# Mutating a minibinder against a DUF386 domain-containing protein

The target is a DUF386 domain-containing protein from the PVC group.

Target sequence: MVTDSLTNAKMYYGLGERIAKALQYLQEHDGTRLPLGKTPIDGDQIFALVQDNTTKPKAEGVWEAHRKYIDVQFVAAGVEQMGWAKVDTLTVKKPYDADADYALFDGSGDFLTVSAGSFTIFFPQDGHIPGVAVNDQPSAVRKIVVKVAVD

Starting binder sequence: QNKIYKNLTKKEFKKLGREAQDEVLNETGKGFYQPHILDEFLDEMYEEYKKNGGEVTFDEMKAELLEELQ

Predicted structure:
């Protein structure tokens, strides 16, 4: 797992060519002005999901992980908490679904606060809970999730 | 257009449902909080589809998804 300000994105280009393209996309666009919805960056290998969400209480979140795509999750406006745990410390709740690219888990982990201008990268080994309300107080967030194909 | 999709398998129905959700997201900016919530709702929609004669239009799927997201 990586979490940092977008101003430091160049530090992480060496993680992979597609991750570098995802970070560069976020650097080259004002995330508060991007159109809502799904936008291809490189076919189905890299695409962005621009969403206006309301954060939810911590108790409503479920631990998830993906295998087909890496998540580059950027907060363009607002703030949320993101849960993180290594998948190998979690217990499978729902086995991996290849059509929907997720598995669900039970367990515990650490929660980090991610504010506007910061991103988090979740790899397949990173169990996570996105969109958690700070202090259980729901708030508006604009989020850009860039999905980066593993293969 | 107003094509009626008949006798879809569960996998085909859910794939079409995911395509419908992509359009709802593009038009409204509204999406499901986590992917399993959409997946479970698509399972519910498929059970209803089977009970109601196995026919649906793309616009009907979008309307159901948008209603759930409101």
């Amino acid at each position: 797992m990586v979490t940092d300000s977008l101003t430091n994105a160049k530090m992480y280009y060496g993680l992979g060519e597609r991750i570098a393209k995802a970070l560069q996309y976020l650097q080259e666009h004002d995330g508060t002005r991007l159109p809502l919805g799904k936008t291809p960056i490189d076919g189905d290998q890299i695409f962005a999901l621009v969403q206006d969400n309301t954060t939810k209480p911590k108790a409503e979140g479920v631990w998830e992980a993906h295998r087909k795509y890496i998540d580059v999750q950027f907060v363009a406006a607002g703030v949320e908490q993101m849960g993180w745990a290594k998948v190998d410390t979690l217990t499978v709740k729902k086995p991996y679904d290849a059509d929907a690219d997720y598995a669900l888990f039970d367990g515990s982990g650490d929660f980090l606060t991610v504010s506007a201008g910061s991103f988090t990268i979740f790899f397949p080994q990173d169990g996570h809970i996105p969109g958690v309300a700070v202090n259980d107080q729901p708030s508006a967030v604009r989020k850009i999730v860039v999905k980066v194909a593993v293969d | 257009q107003n094509k009626i999709y008949k006798n879809l398998t569960k996998k085909e129905f859910k794939k079409l449902g995911r395509e419908a959700q992509d359009e709802v997201l593009n038009e409204t900016g509204k999406g499901f909080y986590q992917p399993h919530i959409l997946d479970e709702f698509l399972d519910e929609m498929y059970e209803e589809y089977k009970k109601n004669g196995g026919e649906v239009t793309f616009d009907e799927m979008k309307a159901e998804l948008l209603e759930e997201l409101q």

Every structure here is predicted, and every outcome is computed from the modelled interface rather than measured.

## The binder's loop and the start of helix 2

Q: What does G29L do in the binder's loop?

A: It ranks far worse than the starting design. Binder G29 only grazes target L36, Q51 and D52, and with leucine there the complex has no reliable predicted arrangement. Glycine needs little room and allows unusual backbone angles, either of which may matter here.

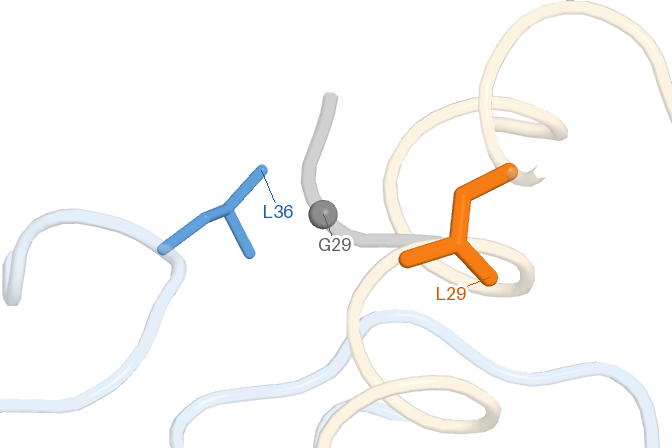
G29L is overlaid on the earlier design's pose near target L36, with the old side chain gray, the new one orange and the target's residues blue. In every panel, a dashed line is a polar contact in that particular model; the description keeps to bonds found in a majority of the models.

Q: How does H36I, in helix 2, fare?

A: The predicted loss is large. Binder H36 rests against target V62, Y102 and L104, whereas the isoleucine mutant cannot be placed with confidence. Although this patch is largely hydrophobic, it may suit a flat ring better than a branched side chain.

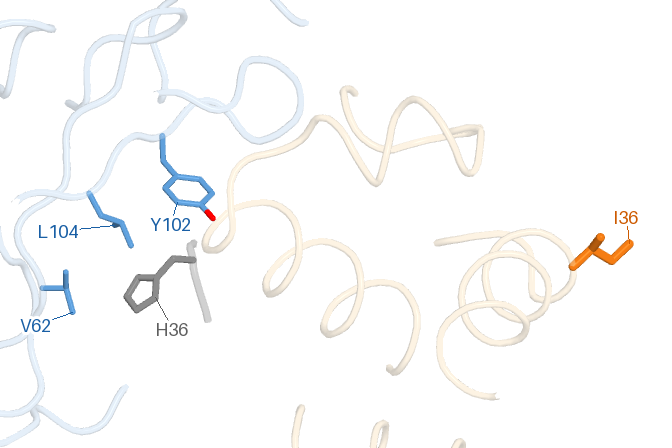
H36I is overlaid on the earlier design's pose beside target V62, Y102 and L104.

Q: What happens when the loop takes G29N?

A: This mutant ranks far worse, so the starting design remains the running best. Glycine's faint contact with target L36, Q51 and D52 again gives way to an uncertain pose. A polar replacement fails as the hydrophobic one does, suggesting a problem of space or backbone shape.

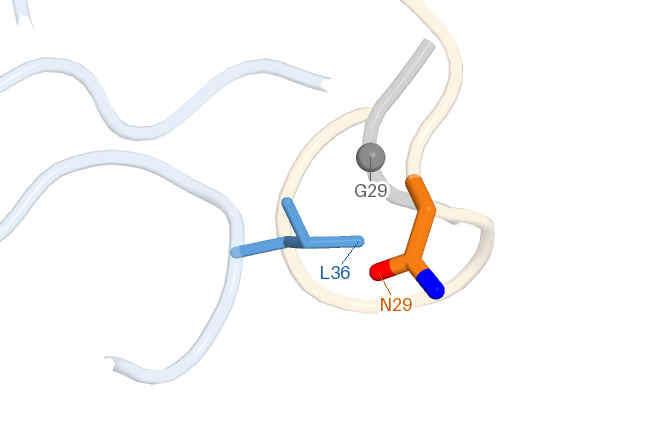
G29N is shown with target L36.

Q: What is the effect of Y33D, further along the loop?

A: It ranks better and becomes the running best. Binder Y33 lies against target P130 and G131, while D33 contacts target K56 instead. A small acid plausibly suits the neighborhood of that lysine, although the modelled contact is packing rather than a salt bridge.

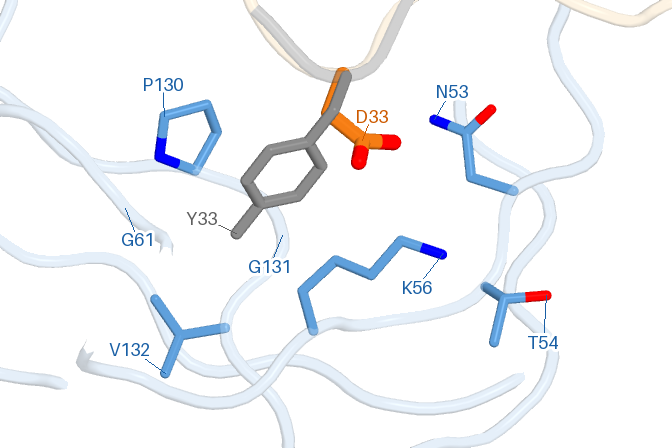
Y33D appears among target residues including N53, K56, P130 and G131.

Q: With Y33D in place, how does the neighboring mutation Q34F compare?

A: It brings a predicted loss. Binder Q34 hydrogen-bonds to target E64 and the backbone of target V62, and touches target P130. Phenylalanine keeps only the P130 contact, and binder D33 and P35 lose their packing with target K56 and E64, respectively. The bulky nonpolar ring seems a poor match for this partly polar site.

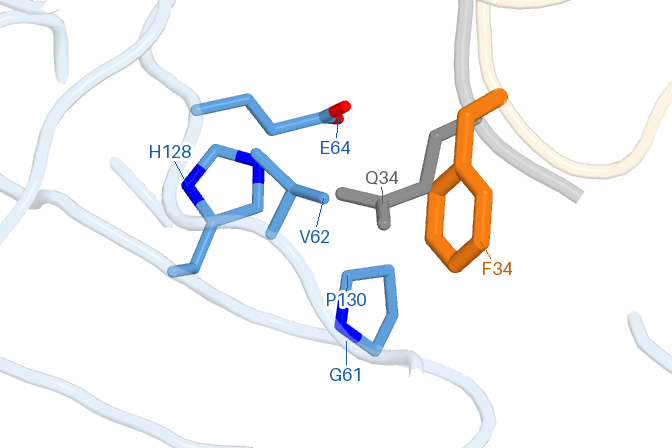
Q34F is shown with target G61, V62, E64, H128 and P130.

## Helix 1

Q: What follows from R18T in the binder's first helix?

A: The mutant ranks worse than the running best. Binder R18 reaches target D99, but threonine finds no lasting partner. Packing shifts elsewhere too: binder D33 leaves target K56, binder P35 trades target E64 and Y102 for H66, and binder D39 gains target A100. A long, positive side chain probably complements the acidic D99 better.

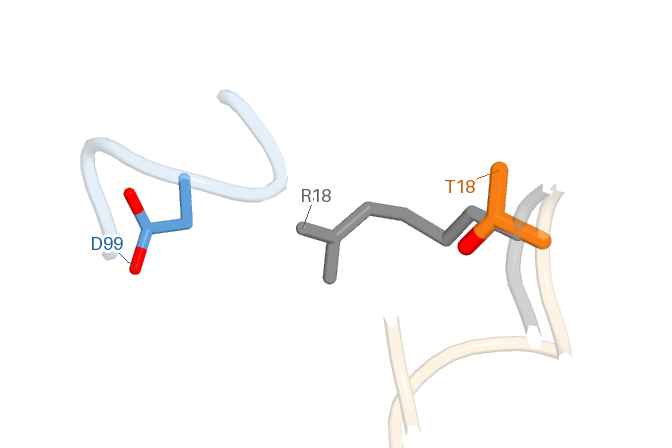
R18T is drawn with target D99.

Q: And K11E, in the same helix?

A: This is also a predicted loss. The salt bridge from binder K11 to target D99 is replaced by a close approach of negative charges, making repulsion a likely cause. Binder D33 gains a hydrogen bond to target N53 while leaving target K56, and binder P35 gains target H66, but these shifts do not rescue the mutant.

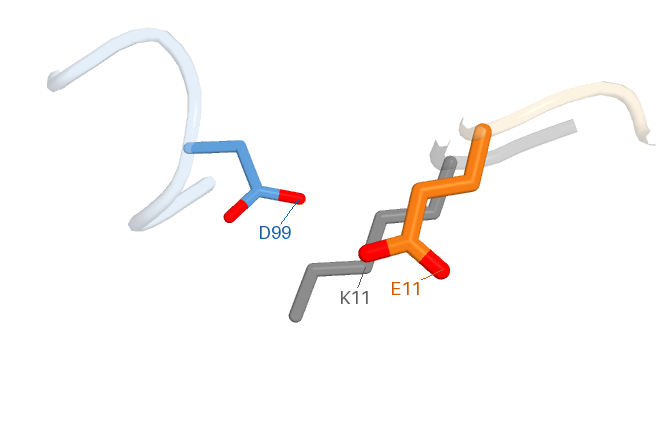
K11E appears alongside target D99.

## Where the loop meets helix 2

Q: How does the loop respond to G29K?

A: The design ranks far worse. In the running best, the backbone of binder G29 hydrogen-bonds to the backbone of target D52; with lysine, no dependable pose emerges. Leucine, asparagine and lysine differ widely in chemistry, so their shared result suggests that this close backbone approach depends on glycine.

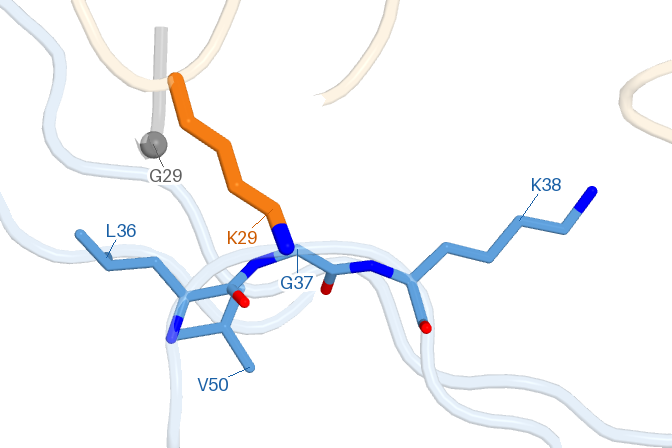
G29K is overlaid on the earlier design's pose near target L36, G37, K38 and V50.

Q: Where does the helix 2 mutant H36V rank?

A: It ranks worse than the running best. Valine still touches target Y102 and L104 but lacks histidine's contact with target V62. Binder D33 also leaves target K56, and binder P35 exchanges target E64 for H66. As with isoleucine, a side chain branched near the backbone may cover this patch less well than a ring.

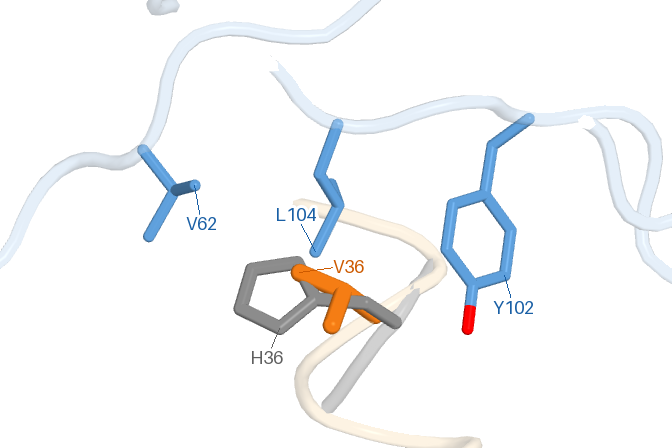
H36V is shown against target V62, Y102 and L104.

Q: What does P35D do at the start of helix 2?

A: It gives a predicted gain, making Y33D+P35D the running best. Binder P35 simply nestles against target E64 and Y102. D35 forms a salt bridge with target K147, contacts target H66 and Y102, and hydrogen-bonds through its backbone to target E64. These interactions appear to outweigh placing an acid near E64.

Nearby, binder L25 gains packing with target L49, binder D33 trades target K56 for a hydrogen bond to N53, and target E64 bonds to the backbone of binder H36 while losing its bond to binder Q34. Unlike proline, aspartate has a backbone NH to donate, which may encourage this rearrangement.

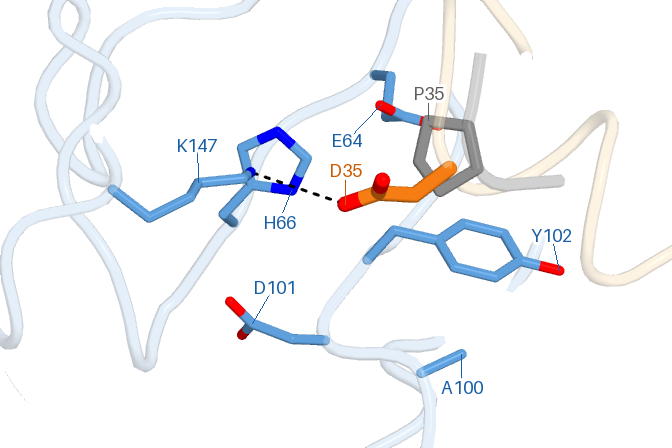
P35D appears among target residues including E64, H66, Y102 and K147.

Q: What comes of I37E, a little further into helix 2?

A: The mutant ranks better, and the running best is now Y33D+P35D+I37E. Binder I37 has no consistent contact with the target, whereas E37 forms a salt bridge with target K56. The backbone of binder G31 also gains a hydrogen bond to target N53. Glutamate seems to have the reach and charge to put an idle position to use.

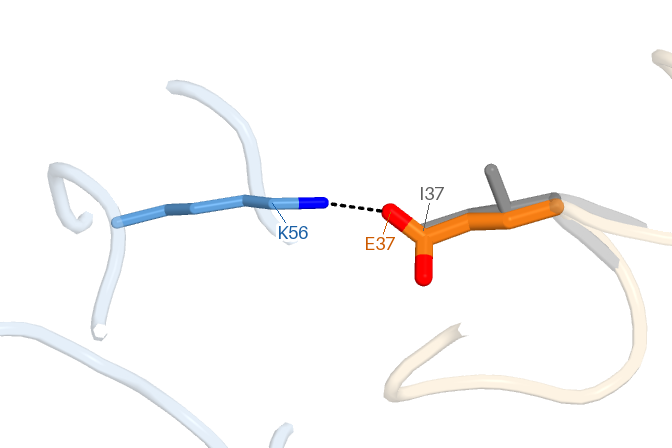
I37E is drawn with target K56.

## Helix 2 and the adjoining loop residue

Q: How does D39M in helix 2 turn out?

A: It produces a large predicted loss. Binder D39 makes a salt bridge with target K94 and a hydrogen bond to target Y102, despite lying near the acidic target D97. Methionine preserves the packing with target A100 and Y102 but neither polar link, and binder D35 loses a hydrogen bond to target H66. Packing alone appears insufficient here.

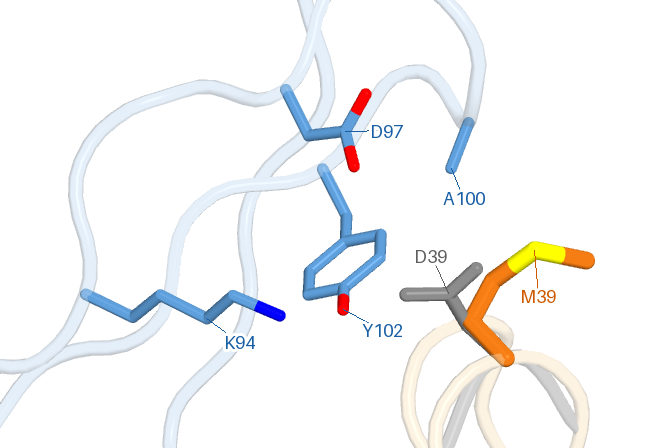
D39M is shown with target K94, D97, A100 and Y102.

Q: What about Q34V, at the end of the loop?

A: It ranks far worse. In the running best, binder Q34 hydrogen-bonds to the backbones of target V62 and H128 and touches target P130; valine retains only P130. Helix 1 loses packing too, between binder L25 and target L49 and Q51, and between binder N26 and target G37. Despite new contacts at binder D33 and H36, the short, branched residue may change how the binder sits.

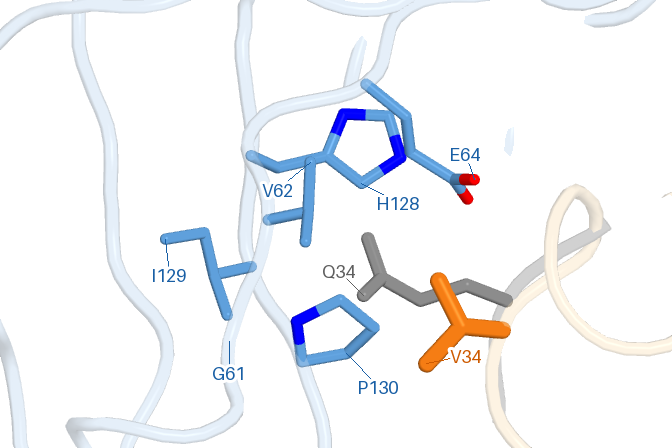
Q34V appears among target residues including V62, E64, H128 and P130.

Q: What is the result of H36Y in helix 2?

A: The ranking is essentially unchanged, and the running best keeps histidine. Tyrosine reproduces its packing with target V62, Y102 and L104, along with its backbone hydrogen bond to target E64. Set beside the isoleucine and valine mutants, this suggests that an aromatic ring is the useful feature.

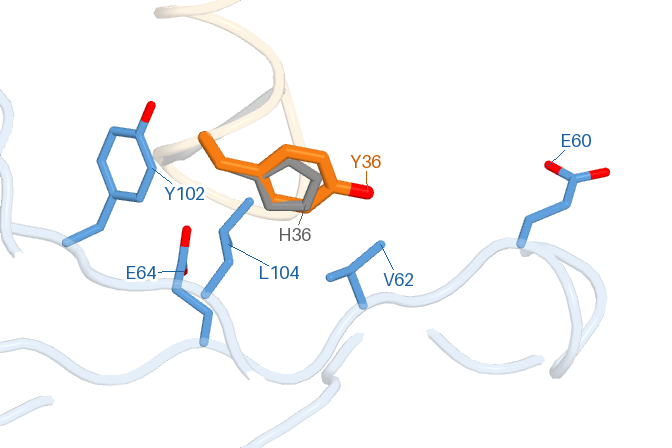
H36Y is drawn with target E60, V62, E64, Y102 and L104.

Q: How does D39Y, in the same helix, compare with the running best?

A: It ranks worse. Like methionine, tyrosine stays against target A100 and Y102 but gives up the salt bridge to target K94 and the hydrogen bond to Y102. Binder D35 and N26 also lose contacts, although binder D33 gains a salt bridge with target K56. Both replacements point to the value of aspartate's polar links, but the contacts do not clearly explain why tyrosine costs less.

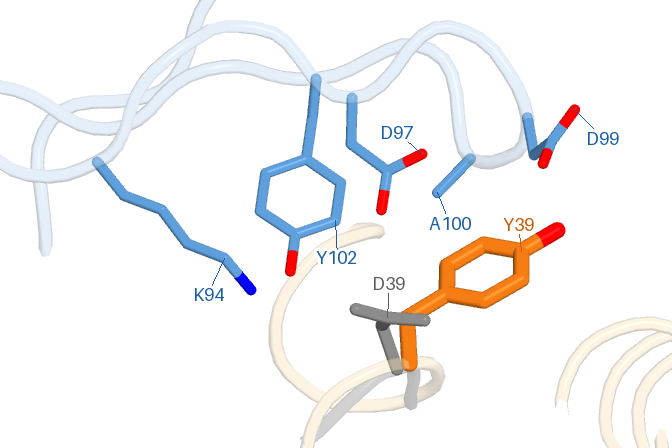
D39Y is shown with target K94, D97, D99, A100 and Y102.

Q: What does the loop mutation Q34E bring?

A: It ranks about level with the running best and is not carried forward. Glutamate lies against target P130 and E64, close to the latter's negative charge, and lacks glutamine's hydrogen bonds to the target backbone. The contacts do not explain why this is tolerated. Given the phenylalanine and valine results, a polar side chain of glutamine's shape may matter more than those particular bonds.

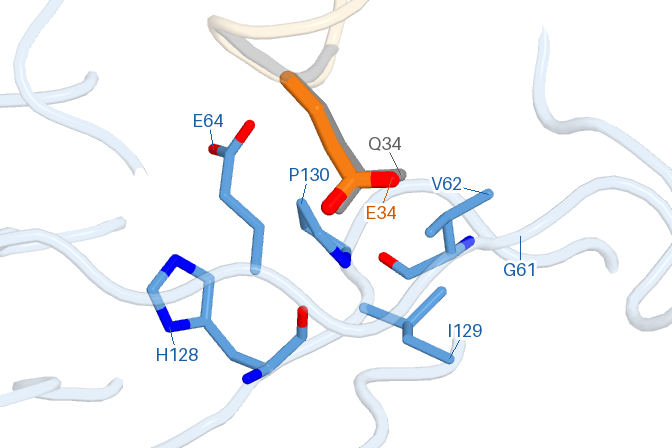
Q34E appears among target residues including V62, E64, H128 and P130.

Q: What happens when D35P returns proline to the start of helix 2?

A: A large predicted loss follows, and D35 stays. Proline touches target E64 and H66 but forfeits the hydrogen bonds to them, the salt bridge with target K147 and the packing with target Y102. Binder L25 and G31 lose their links to target L49 and N53, respectively, while binder D33 gains a salt bridge with target K56. The reversal supports the earlier gain from P35D, without separating the value of the charge from that of the backbone NH.

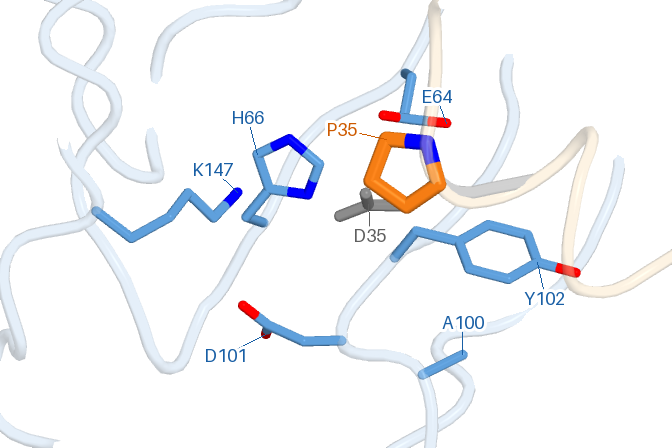
D35P is shown among target residues including E64, H66, Y102 and K147.

## The whole interface

The overall best design is Y33D+P35D+I37E. It ranks far better than the start, and its interface is predicted with confidence.

Final binder sequence: QNKIYKNLTKKEFKKLGREAQDEVLNETGKGFDQDHELDEFLDEMYEEYKKNGGEVTFDEMKAELLEELQ

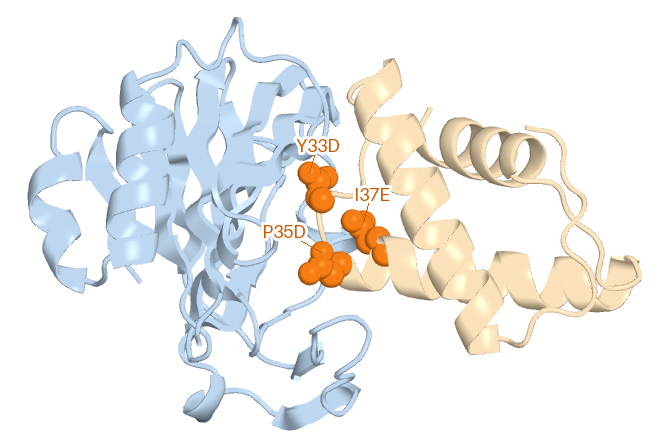
The final complex has the target in pale blue and the binder in pale orange, with the side chains of Y33D+P35D+I37E as orange spheres.

The predictions favor a binder whose helix 2 presents acids to the target's lysines: D35 to K147, E37 to K56 and D39 to K94. Among these, binder position 36 does best with an aromatic ring, histidine or tyrosine, across target V62, Y102 and L104.

In the binder's loop, they favor glycine at 29 against the backbone of target D52, aspartate over tyrosine at 33 near target N53, and glutamine or glutamate at 34. Helix 1 adds binder D22, L25 and N26 around target G37, K38, L49 and Q51, though no mutant tests these positions. Binder K11 and R18 outrank their replacements, even though neither has a steady contact in the final model.

The changes to avoid in the binder, by these predictions, are a side chain at 29, hydrophobic residues at 34, proline at 35, isoleucine or valine at 36, loss of the acid at 39, and loss of positive charge near target D99.